Coenzyme PQQ synthesis protein D is a small bacterial protein involved in making the cofactor pyrroloquinoline quinone. The site considered here combined a strand (Glu41 to Leu45), its flanking loop residues Arg40 and Asn46, and helical surfaces spanning Val48 to Ile52 and Asp83 to Lys94, as numbered along the chains that follow.

The binder was a 126-residue nanobody, numbered sequentially rather than by an antibody convention. Every structure and binding effect described here is a computational prediction, not a measurement.

Target sequence: MEPQAEKTSHVTSEQYLVRSPFLAWRIIEGEAVIISPQERELHHLNEVGTEIWRVADGSRTLRQIAQELSQIYEITPEEVLPDVLAFAQELVDKGVAFLCDHPTSEDEIEEIGVN

Starting nanobody: QVQLVESGGGLVQAGGSLRLSCAASGNISGGWYMGWYRQTPGSQRELVATIESEDADDAGNTNYVDSVKGRFTISGDNAKNTVYLQMSSLKPEDTAVYYCNLENFSGSLYITDTYWGQGTQVTVSS

Predicted starting complex, target first:
Amino acid sequence: MEPQAEKTSHVTSEQYLVRSPFLAWRIIEGEAVIISPQERELHHLNEVGTEIWRVADGSRTLRQIAQELSQIYEITPEEVLPDVLAFAQELVDKGVAFLCDHPTSEDEIEEIGVN
Amino acid sequence: QVQLVESGGGLVQAGGSLRLSCAASGNISGGWYMGWYRQTPGSQRELVATIESEDADDAGNTNYVDSVKGRFTISGDNAKNTVYLQMSSLKPEDTAVYYCNLENFSGSLYITDTYWGQGTQVTVSS
């Protein structure tokens, strides 16, 4: 089986966001810090980015995440969706998350982690 | 994806000079903020000098901690993705491990990326 191909596609609101199983991360005072294995790279997420990260378990589309954010903050789903899409693209480009066209199970995520 | 490699450290007598280099590799998009920090055993890392990019090709703004003003100069070479720290009139109290740091500002409003080098030892003997 080939390793996961390099991402070159456009992010869509109907895709499911999945945290990479290879990462260490912690939430400190409500904000996530994603740490490389050698502790020389840090990706610091603010409060909003952390809420997206918390639910990035393969069970929600990007549109659903935007809808959930609109229930927490004084913002509409239409206003926040472009930012959610841009953030998801950044997570993928950094290799800390990936996108699936269908809901992702724990078994499927585990297979990606082994490979 | 971004790696920082420091070089130029070593042993030098008080009053001497050293030039540190920090080369960044990998994809760096958007604005960046680079700096040098130093650390002695048992202490937190101390900011030494910073330089930031405005639109990549500008010299950027620089800042220095008071204890090195007039003695240290930070500069950049955007073509090489490299930042330098020219250290002159070195004192024993400048002895430390010097770390390069890079902060890269993402296109989204939710994430800031921070990278550190492995460090290079500077030892200033009396």
């Amino acid at each position: 089986m080939e390793p996961q191909a390099e991402k070159t596609s456009h992010v869509t609101s109907e895709q499911y966001l999945v945290r990479s199983p290879f990462l260490a991360w912690r939430i400190i005072e409500g904000e996530a810090v994603i740490i490389s294995p050698q502790e020389r790279e840090l990706h610091h997420l603010n409060e909003v980015g952390t809420e997206i990260w918390r639910v990035a378990d393969g069970s929600r589309t990007l549109r659903q995440i935007a809808q959930e954010l609109s229930q927490i903050y004084e913002i509409t789903p239409e206003e926040v969706l472009p930012d959610v899409l841009a953030f998801a693209q950044e997570l993928v480009d950094k290799g800390v998350a990936f996108l699936c066209d269908h809901p992702t199970s724990e078994d499927e995520i585990e297979e990606i982690g082994v490979n | 994806q971004v790696q920082l490699v420091e070089s130029g450290g070593g042993l030098v007598q008080a009053g001497g000079s050293l030039r540190l280099s920090c080369a960044a590799s990998g994809n760096i998009s958007g604005g960046w903020y680079m700096g040098w920090y130093r650390q002695t055993p048992g202490s937190q890392r101390e900011l030494v000098a910073t330089i930031e990019s405005e639109d990549a090709d500008d010299a950027g703004n620089t800042n220095y901690v008071d204890s090195v003003k007039g003695r240290f100069t930070i500069s950049g070479d955007n073509a090489k993705n490299t930042v330098y720290l020219q250290m002159s009139s070195l004192k024993p109290e400048d002895t430390a491990v010097y770390y390069c740091n890079l902060e890269n500002f993402s296109g989204s409003l939710y994430i800031t990326d921070t990278y550190w080098g492995q460090g290079t030892q500077v030892t200033v003997s009396s």

In the starting model, the binder's CDR3 loop and the framework just after it ran alongside the target's strand, pairing backbone to backbone. Each step changed the parent, meaning the best design so far.

Step 1, combining S106L, Y110D and T112S in CDR3, was predicted to lower affinity greatly. No reliable pose emerged. In the parent, Ser106 had hydrogen-bonded to the target's Glu90, Thr112 had paired with its His44 backbone, and Tyr110 had rested against its Asn46, Val48, Gly49, Ile52, Asp83 and Phe87. A carboxylate plausibly suited that largely nonpolar pocket poorly, especially near Asp83, but the three changes could not be separated.

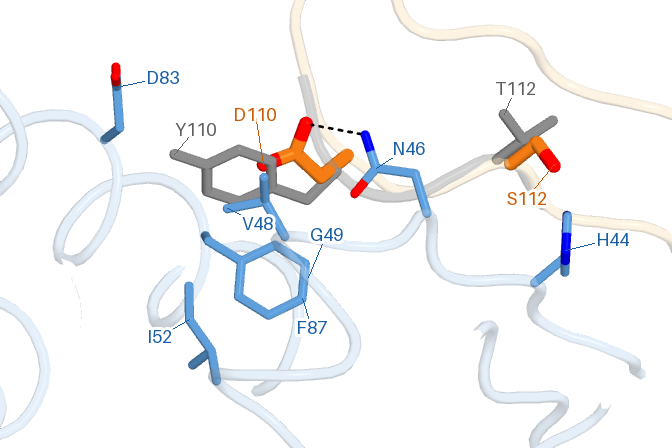
Y110D and T112S near the target's His44, Asn46, Asp83 and Phe87, with old side chains gray, new ones orange and target residues blue. Throughout, dashed lines are the polar contacts of just the one model drawn; the text goes by what most predictions agree on, which may be fewer bonds.

Step 2 made I111F, which likely lost to the parent on binding by a wide margin. The binder's Ile111 had nestled among the target's His43, Leu45, Phe87 and Lys94, whereas the variant could not be placed with confidence. Phenylalanine is also hydrophobic, so size or shape was the probable difficulty.

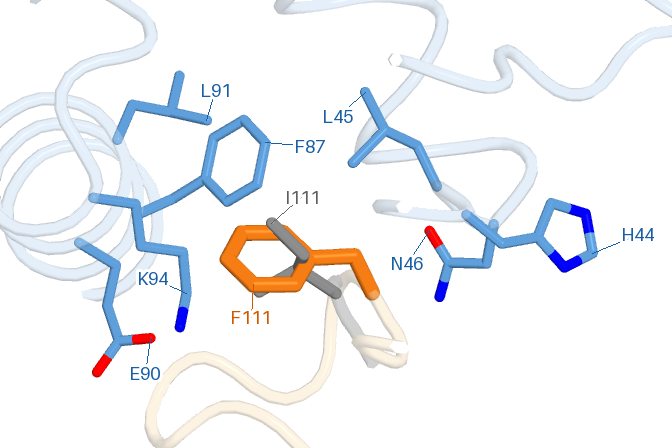
I111F beside the target's Leu45, Phe87, Leu91 and Lys94.

For step 3, S106I, Y110F and T114D, the calculations suggested far poorer binding. The complex was too uncertain to read. The changes removed the binder hydroxyl that had bonded to the target's Glu90, took the hydroxyl from the pocket tyrosine, and put a charge where the binder paired with the target's Leu42. Any of these might have been responsible.

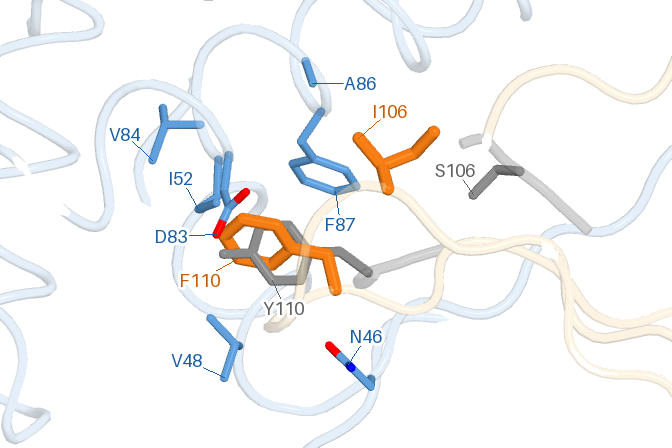
Y110F and S106I with the target's Val48, Ile52, Asp83 and Phe87.

Once S29F was introduced in step 4, the modelled interaction persisted about unaltered. Neither serine nor phenylalanine at this CDR1 position touched the target steadily, so the ring apparently had nothing to grip. The parent was retained.

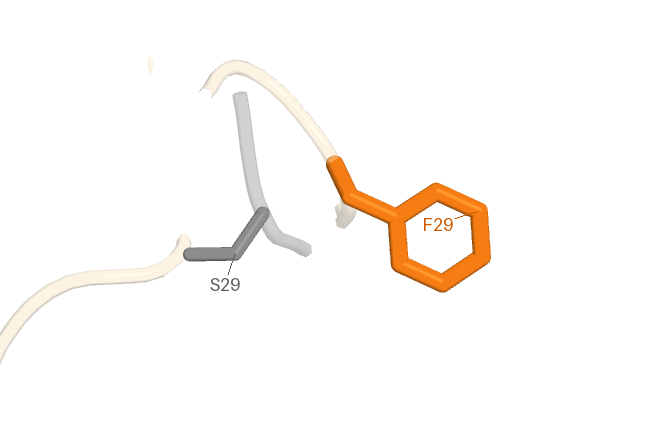
S29F, with the old binder laid onto the new pose and no target residue close enough to draw.

Step 5, with S106Q, T112Y and T114L, was predicted to be affinity-lowering. The binder's Tyr112 and Leu114 preserved the backbone pairing and added side-chain contacts, Tyr112 with the target's His44 and Leu114 with its Leu42 and His44. However, Gln106 lacked serine's bond to the target's Glu90, and the binder's Gln1 let go of the target's Glu41. The extra packing seemed not to repay the losses.

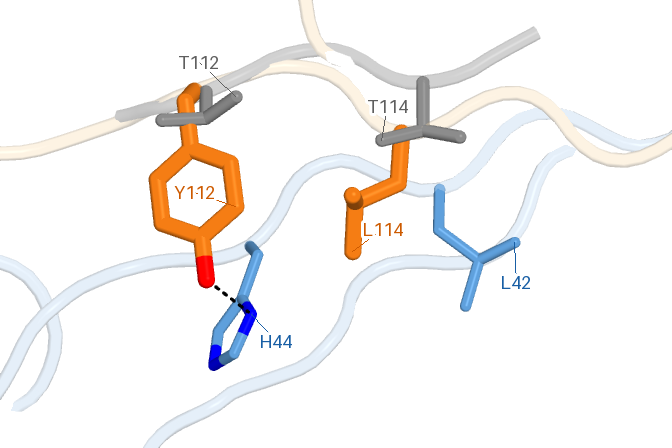
T114L and T112Y next to the target's Leu42 and His44.

Against the parent, step 6's I111V, T112S and Y115N likely lost heavily on binding. No dependable pose was found. All three shrank binder side chains: valine offered less to the hollow by the target's Leu45 and Phe87, serine favors strands less than threonine, and asparagine removed the ring lying on the target's Glu41. Their separate costs remained unknown.

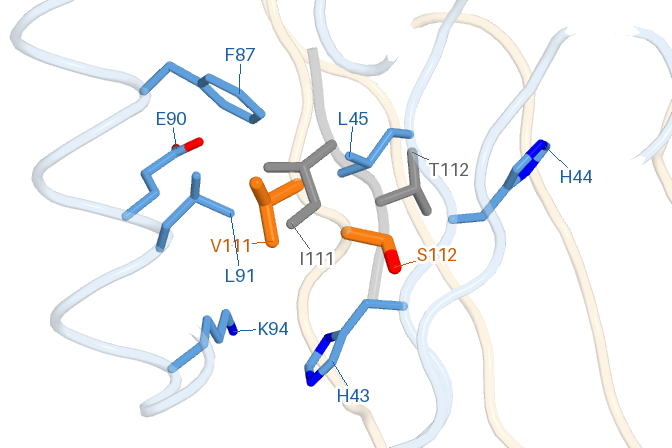
I111V and T112S near the target's His43, His44, Leu45 and Phe87.

Modelling Y115P in step 7 suggested much poorer binding. The binder's Tyr115 had leaned on the target's Glu41, between binder residues that paired with the target's Leu42 and Arg40. Proline lacks an amide hydrogen and restricts the backbone, so it may have disrupted this pairing as well as removing the ring. The pose was too doubtful to confirm that.

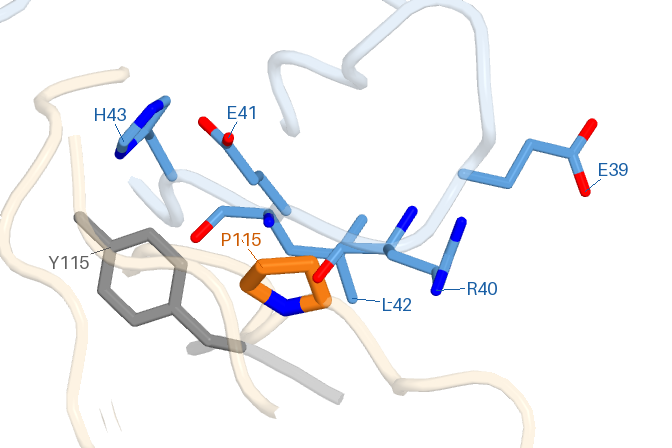
Y115P laid onto the parent's pose, beside the target's Arg40, Glu41, Leu42 and His43.

Once step 8 introduced D113S, the predicted interaction strengthened greatly. The binder's Asp113 had formed a salt bridge with the target's Lys94, while touching and hydrogen-bonding to its His43. Ser113 touched and hydrogen-bonded to both. The binder's Asn104 also gained a bond to Lys94, although its Gln1 lost the one to the target's Glu41.

A salt bridge need not be an advantage, because a charged group is costly to strip of water. The small, neutral hydroxyl may have served the same partners more cheaply. This variant became the parent.

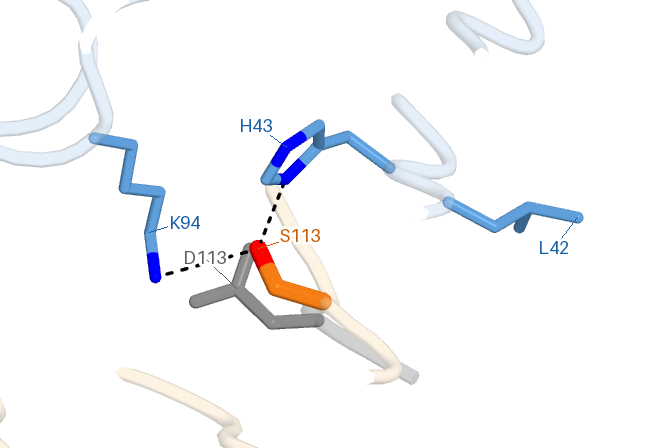
D113S with the target's Leu42, His43 and Lys94.

Step 9, comprising G107P, S108T and L109G, was predicted to enhance affinity. The binder's Thr108 kept serine's hydrogen bonds to the target's Glu90 and added packing against its Ala86, Phe87 and Glu90, as an extra methyl group might allow. Pro107, like the glycine before it, only grazed Glu90. Gly109 gave up a backbone bond to the target's Asn46, and the binder's Ile111 and Ser113 lost packing on Glu90 and Lys94, respectively.

Proline and glycine may have helped the loop turn, but no change could be credited alone. All three were carried forward.

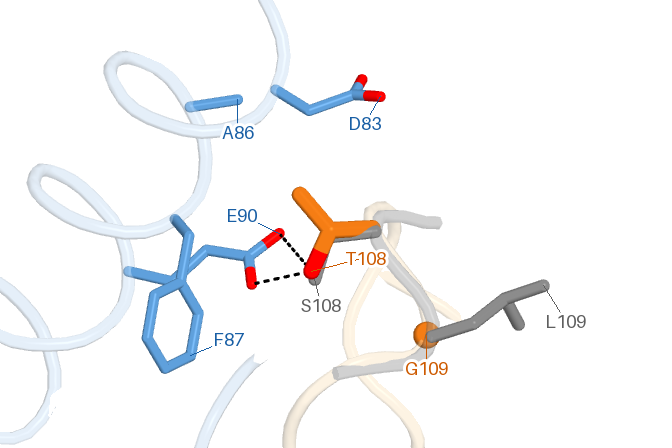
S108T and L109G by the target's Asp83, Ala86, Phe87 and Glu90.

In step 10, T112I likely tied with the parent on binding. Both binder residues are beta-branched, which suits a strand, and both held the target's His44 through the backbone, suggesting that the hydroxyl was dispensable. Nearby, the binder's Tyr110 lost touch with the target's Ile52, and its Ile111 traded the target's His43 for Glu90. Threonine stayed.

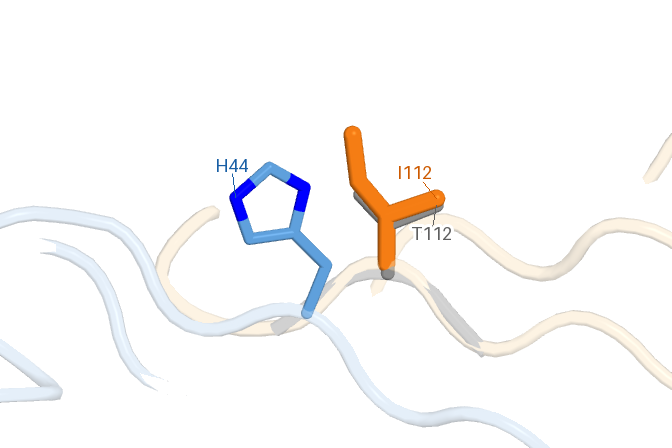
T112I opposite the target's His44.

Calculations on step 11, S106T, G109L and S113N, suggested far poorer binding. The binder's Thr106 kept serine's contacts with the target's Glu90, Leu109 restored the backbone bond to its Asn46, and Thr114 gained packing on its Leu42. Asn113 still bonded to the target's His43 but only packed against its Lys94, which also lost contact with the binder's Ile111. A looser hold on Lys94 may have mattered, though these modest shifts did not fully explain so large a drop.

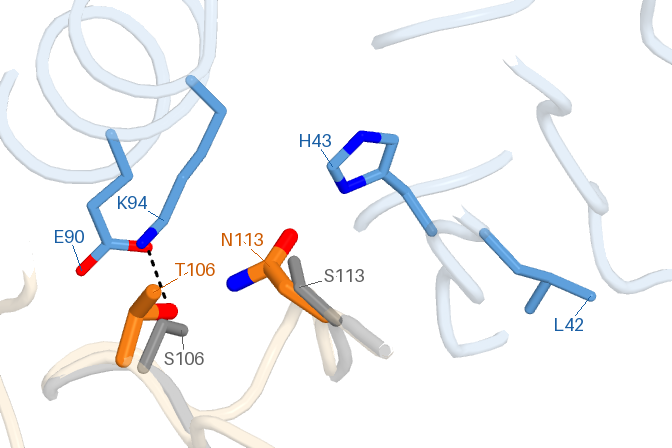
S113N and S106T with the target's His43, Glu90 and Lys94.

Once I111F was introduced in step 12, now on the newer parent, the modelled interaction weakened. This time a pose was readable: the ring met the target's Leu45, Phe87, Glu90 and Lys94 but left its His43. The binder's Ser113 lost its bond to Lys94, and Ser106 its packing on Glu90. New bonds from the binder's Tyr110 to Asp83 and Tyr115 to Lys94 apparently did not compensate for a ring that crowded its neighbors.

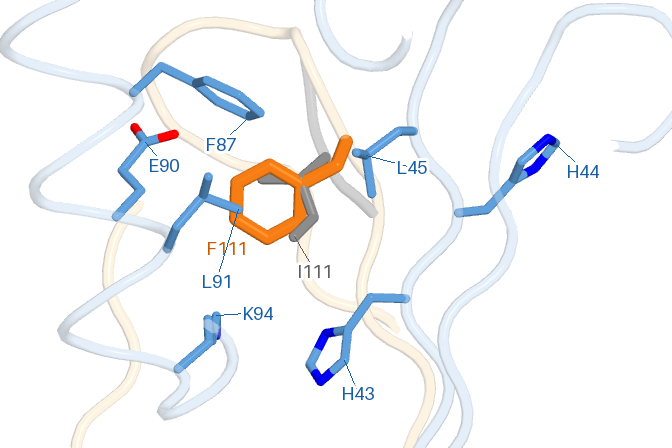
I111F among the target's His43, Leu45, Phe87, Glu90 and Lys94.

Step 13, joining Y110L, T114Q and Y115R, was predicted to reduce affinity. The binder's Leu110 retained its backbone pairing and touched the target's Val48, Gly49 and Phe87, but no longer packed on Asn46, Ile52 or Asp83. Gln114 maintained the pairing with the target's Leu42. Arg115 formed salt bridges with the target's Glu39 and Glu41, while both it and the binder's Ile111 fell away from His43. An underfilled pocket perhaps outweighed the new charge pairs, although no change was tested singly.

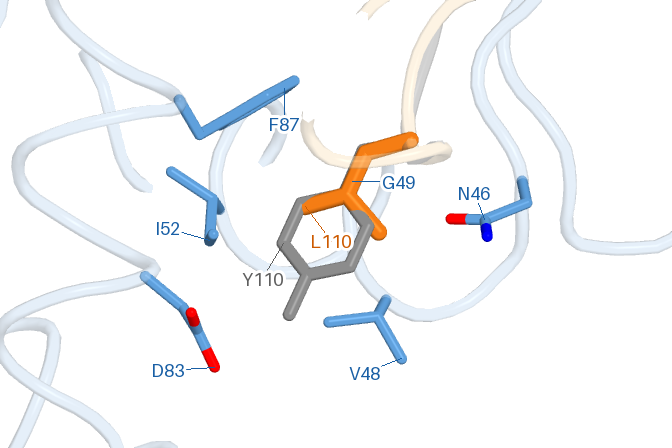
Y110L facing the target's Val48, Gly49, Ile52, Asp83 and Phe87.

Compared with the parent, step 14's I111Y likely lost on binding. Like phenylalanine, the tyrosine reached the target's Glu90 and abandoned its His43. The binder's Tyr115 took up a bond to the target's Lys94, but Ser113 lost its own, and Ser106 released Glu90. This reinforced the inference that an aromatic ring fitted poorly here.

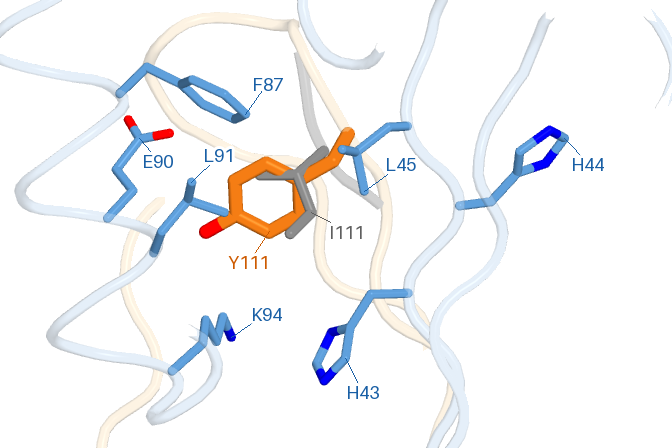
I111Y amid the target's His43, Leu45, Phe87, Glu90 and Lys94.

Modelling S113L in step 15 suggested much poorer binding. No trustworthy pose resulted. Leucine could not reproduce the binder serine's hydrogen bonds to the target's His43 and Lys94, and its bulk probably suited that polar spot badly.

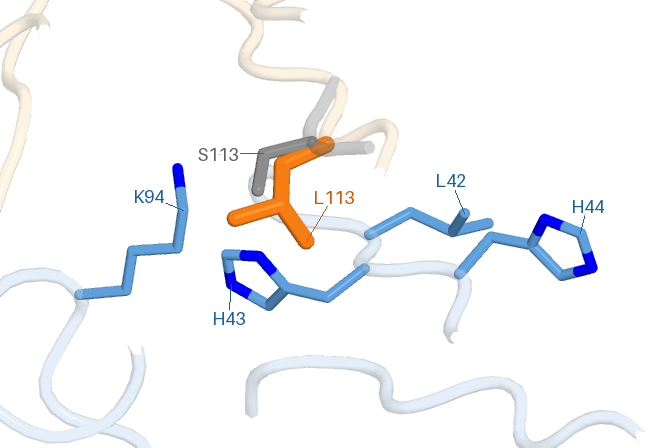
S113L laid onto the parent's pose, near the target's His43 and Lys94.

The best design overall was that of step 9, carrying G107P, S108T, L109G and D113S. It had a confidently modelled interface and was predicted to bind far better than the starting nanobody.

Final nanobody: QVQLVESGGGLVQAGGSLRLSCAASGNISGGWYMGWYRQTPGSQRELVATIESEDADDAGNTNYVDSVKGRFTISGDNAKNTVYLQMSSLKPEDTAVYYCNLENFSPTGYITSTYWGQGTQVTVSS

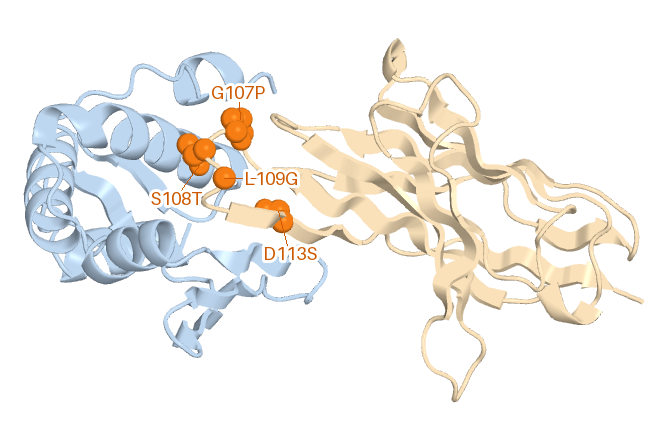
The final complex, with the target pale blue, the binder pale orange and side chains differing from the start as orange spheres.

The predictions favored a binder whose backbone at positions 110, 112, 114 and 116 paired with the target's Asn46, His44, Leu42 and Arg40. Position 112 accepted threonine or isoleucine, while proline at 115 was disfavored. On that scaffold, they favored compact, branched Ile111 against the target's Leu45 and Phe87, and tyrosine at 110 reaching Ile52 and Asp83, although the tyrosine was only ever replaced alongside other changes.

At the polar edge, the models preferred small hydroxyl-bearing side chains: the binder's Ser113 for the target's His43 and Lys94, and Ser106 and Thr108 for its Glu90, with Pro107 and Gly109 completing the turn. The clearest things to avoid were aromatic rings at 111 and charge or hydrophobic bulk at 113. Added contacts or salt bridges did not by themselves bring better predicted binding.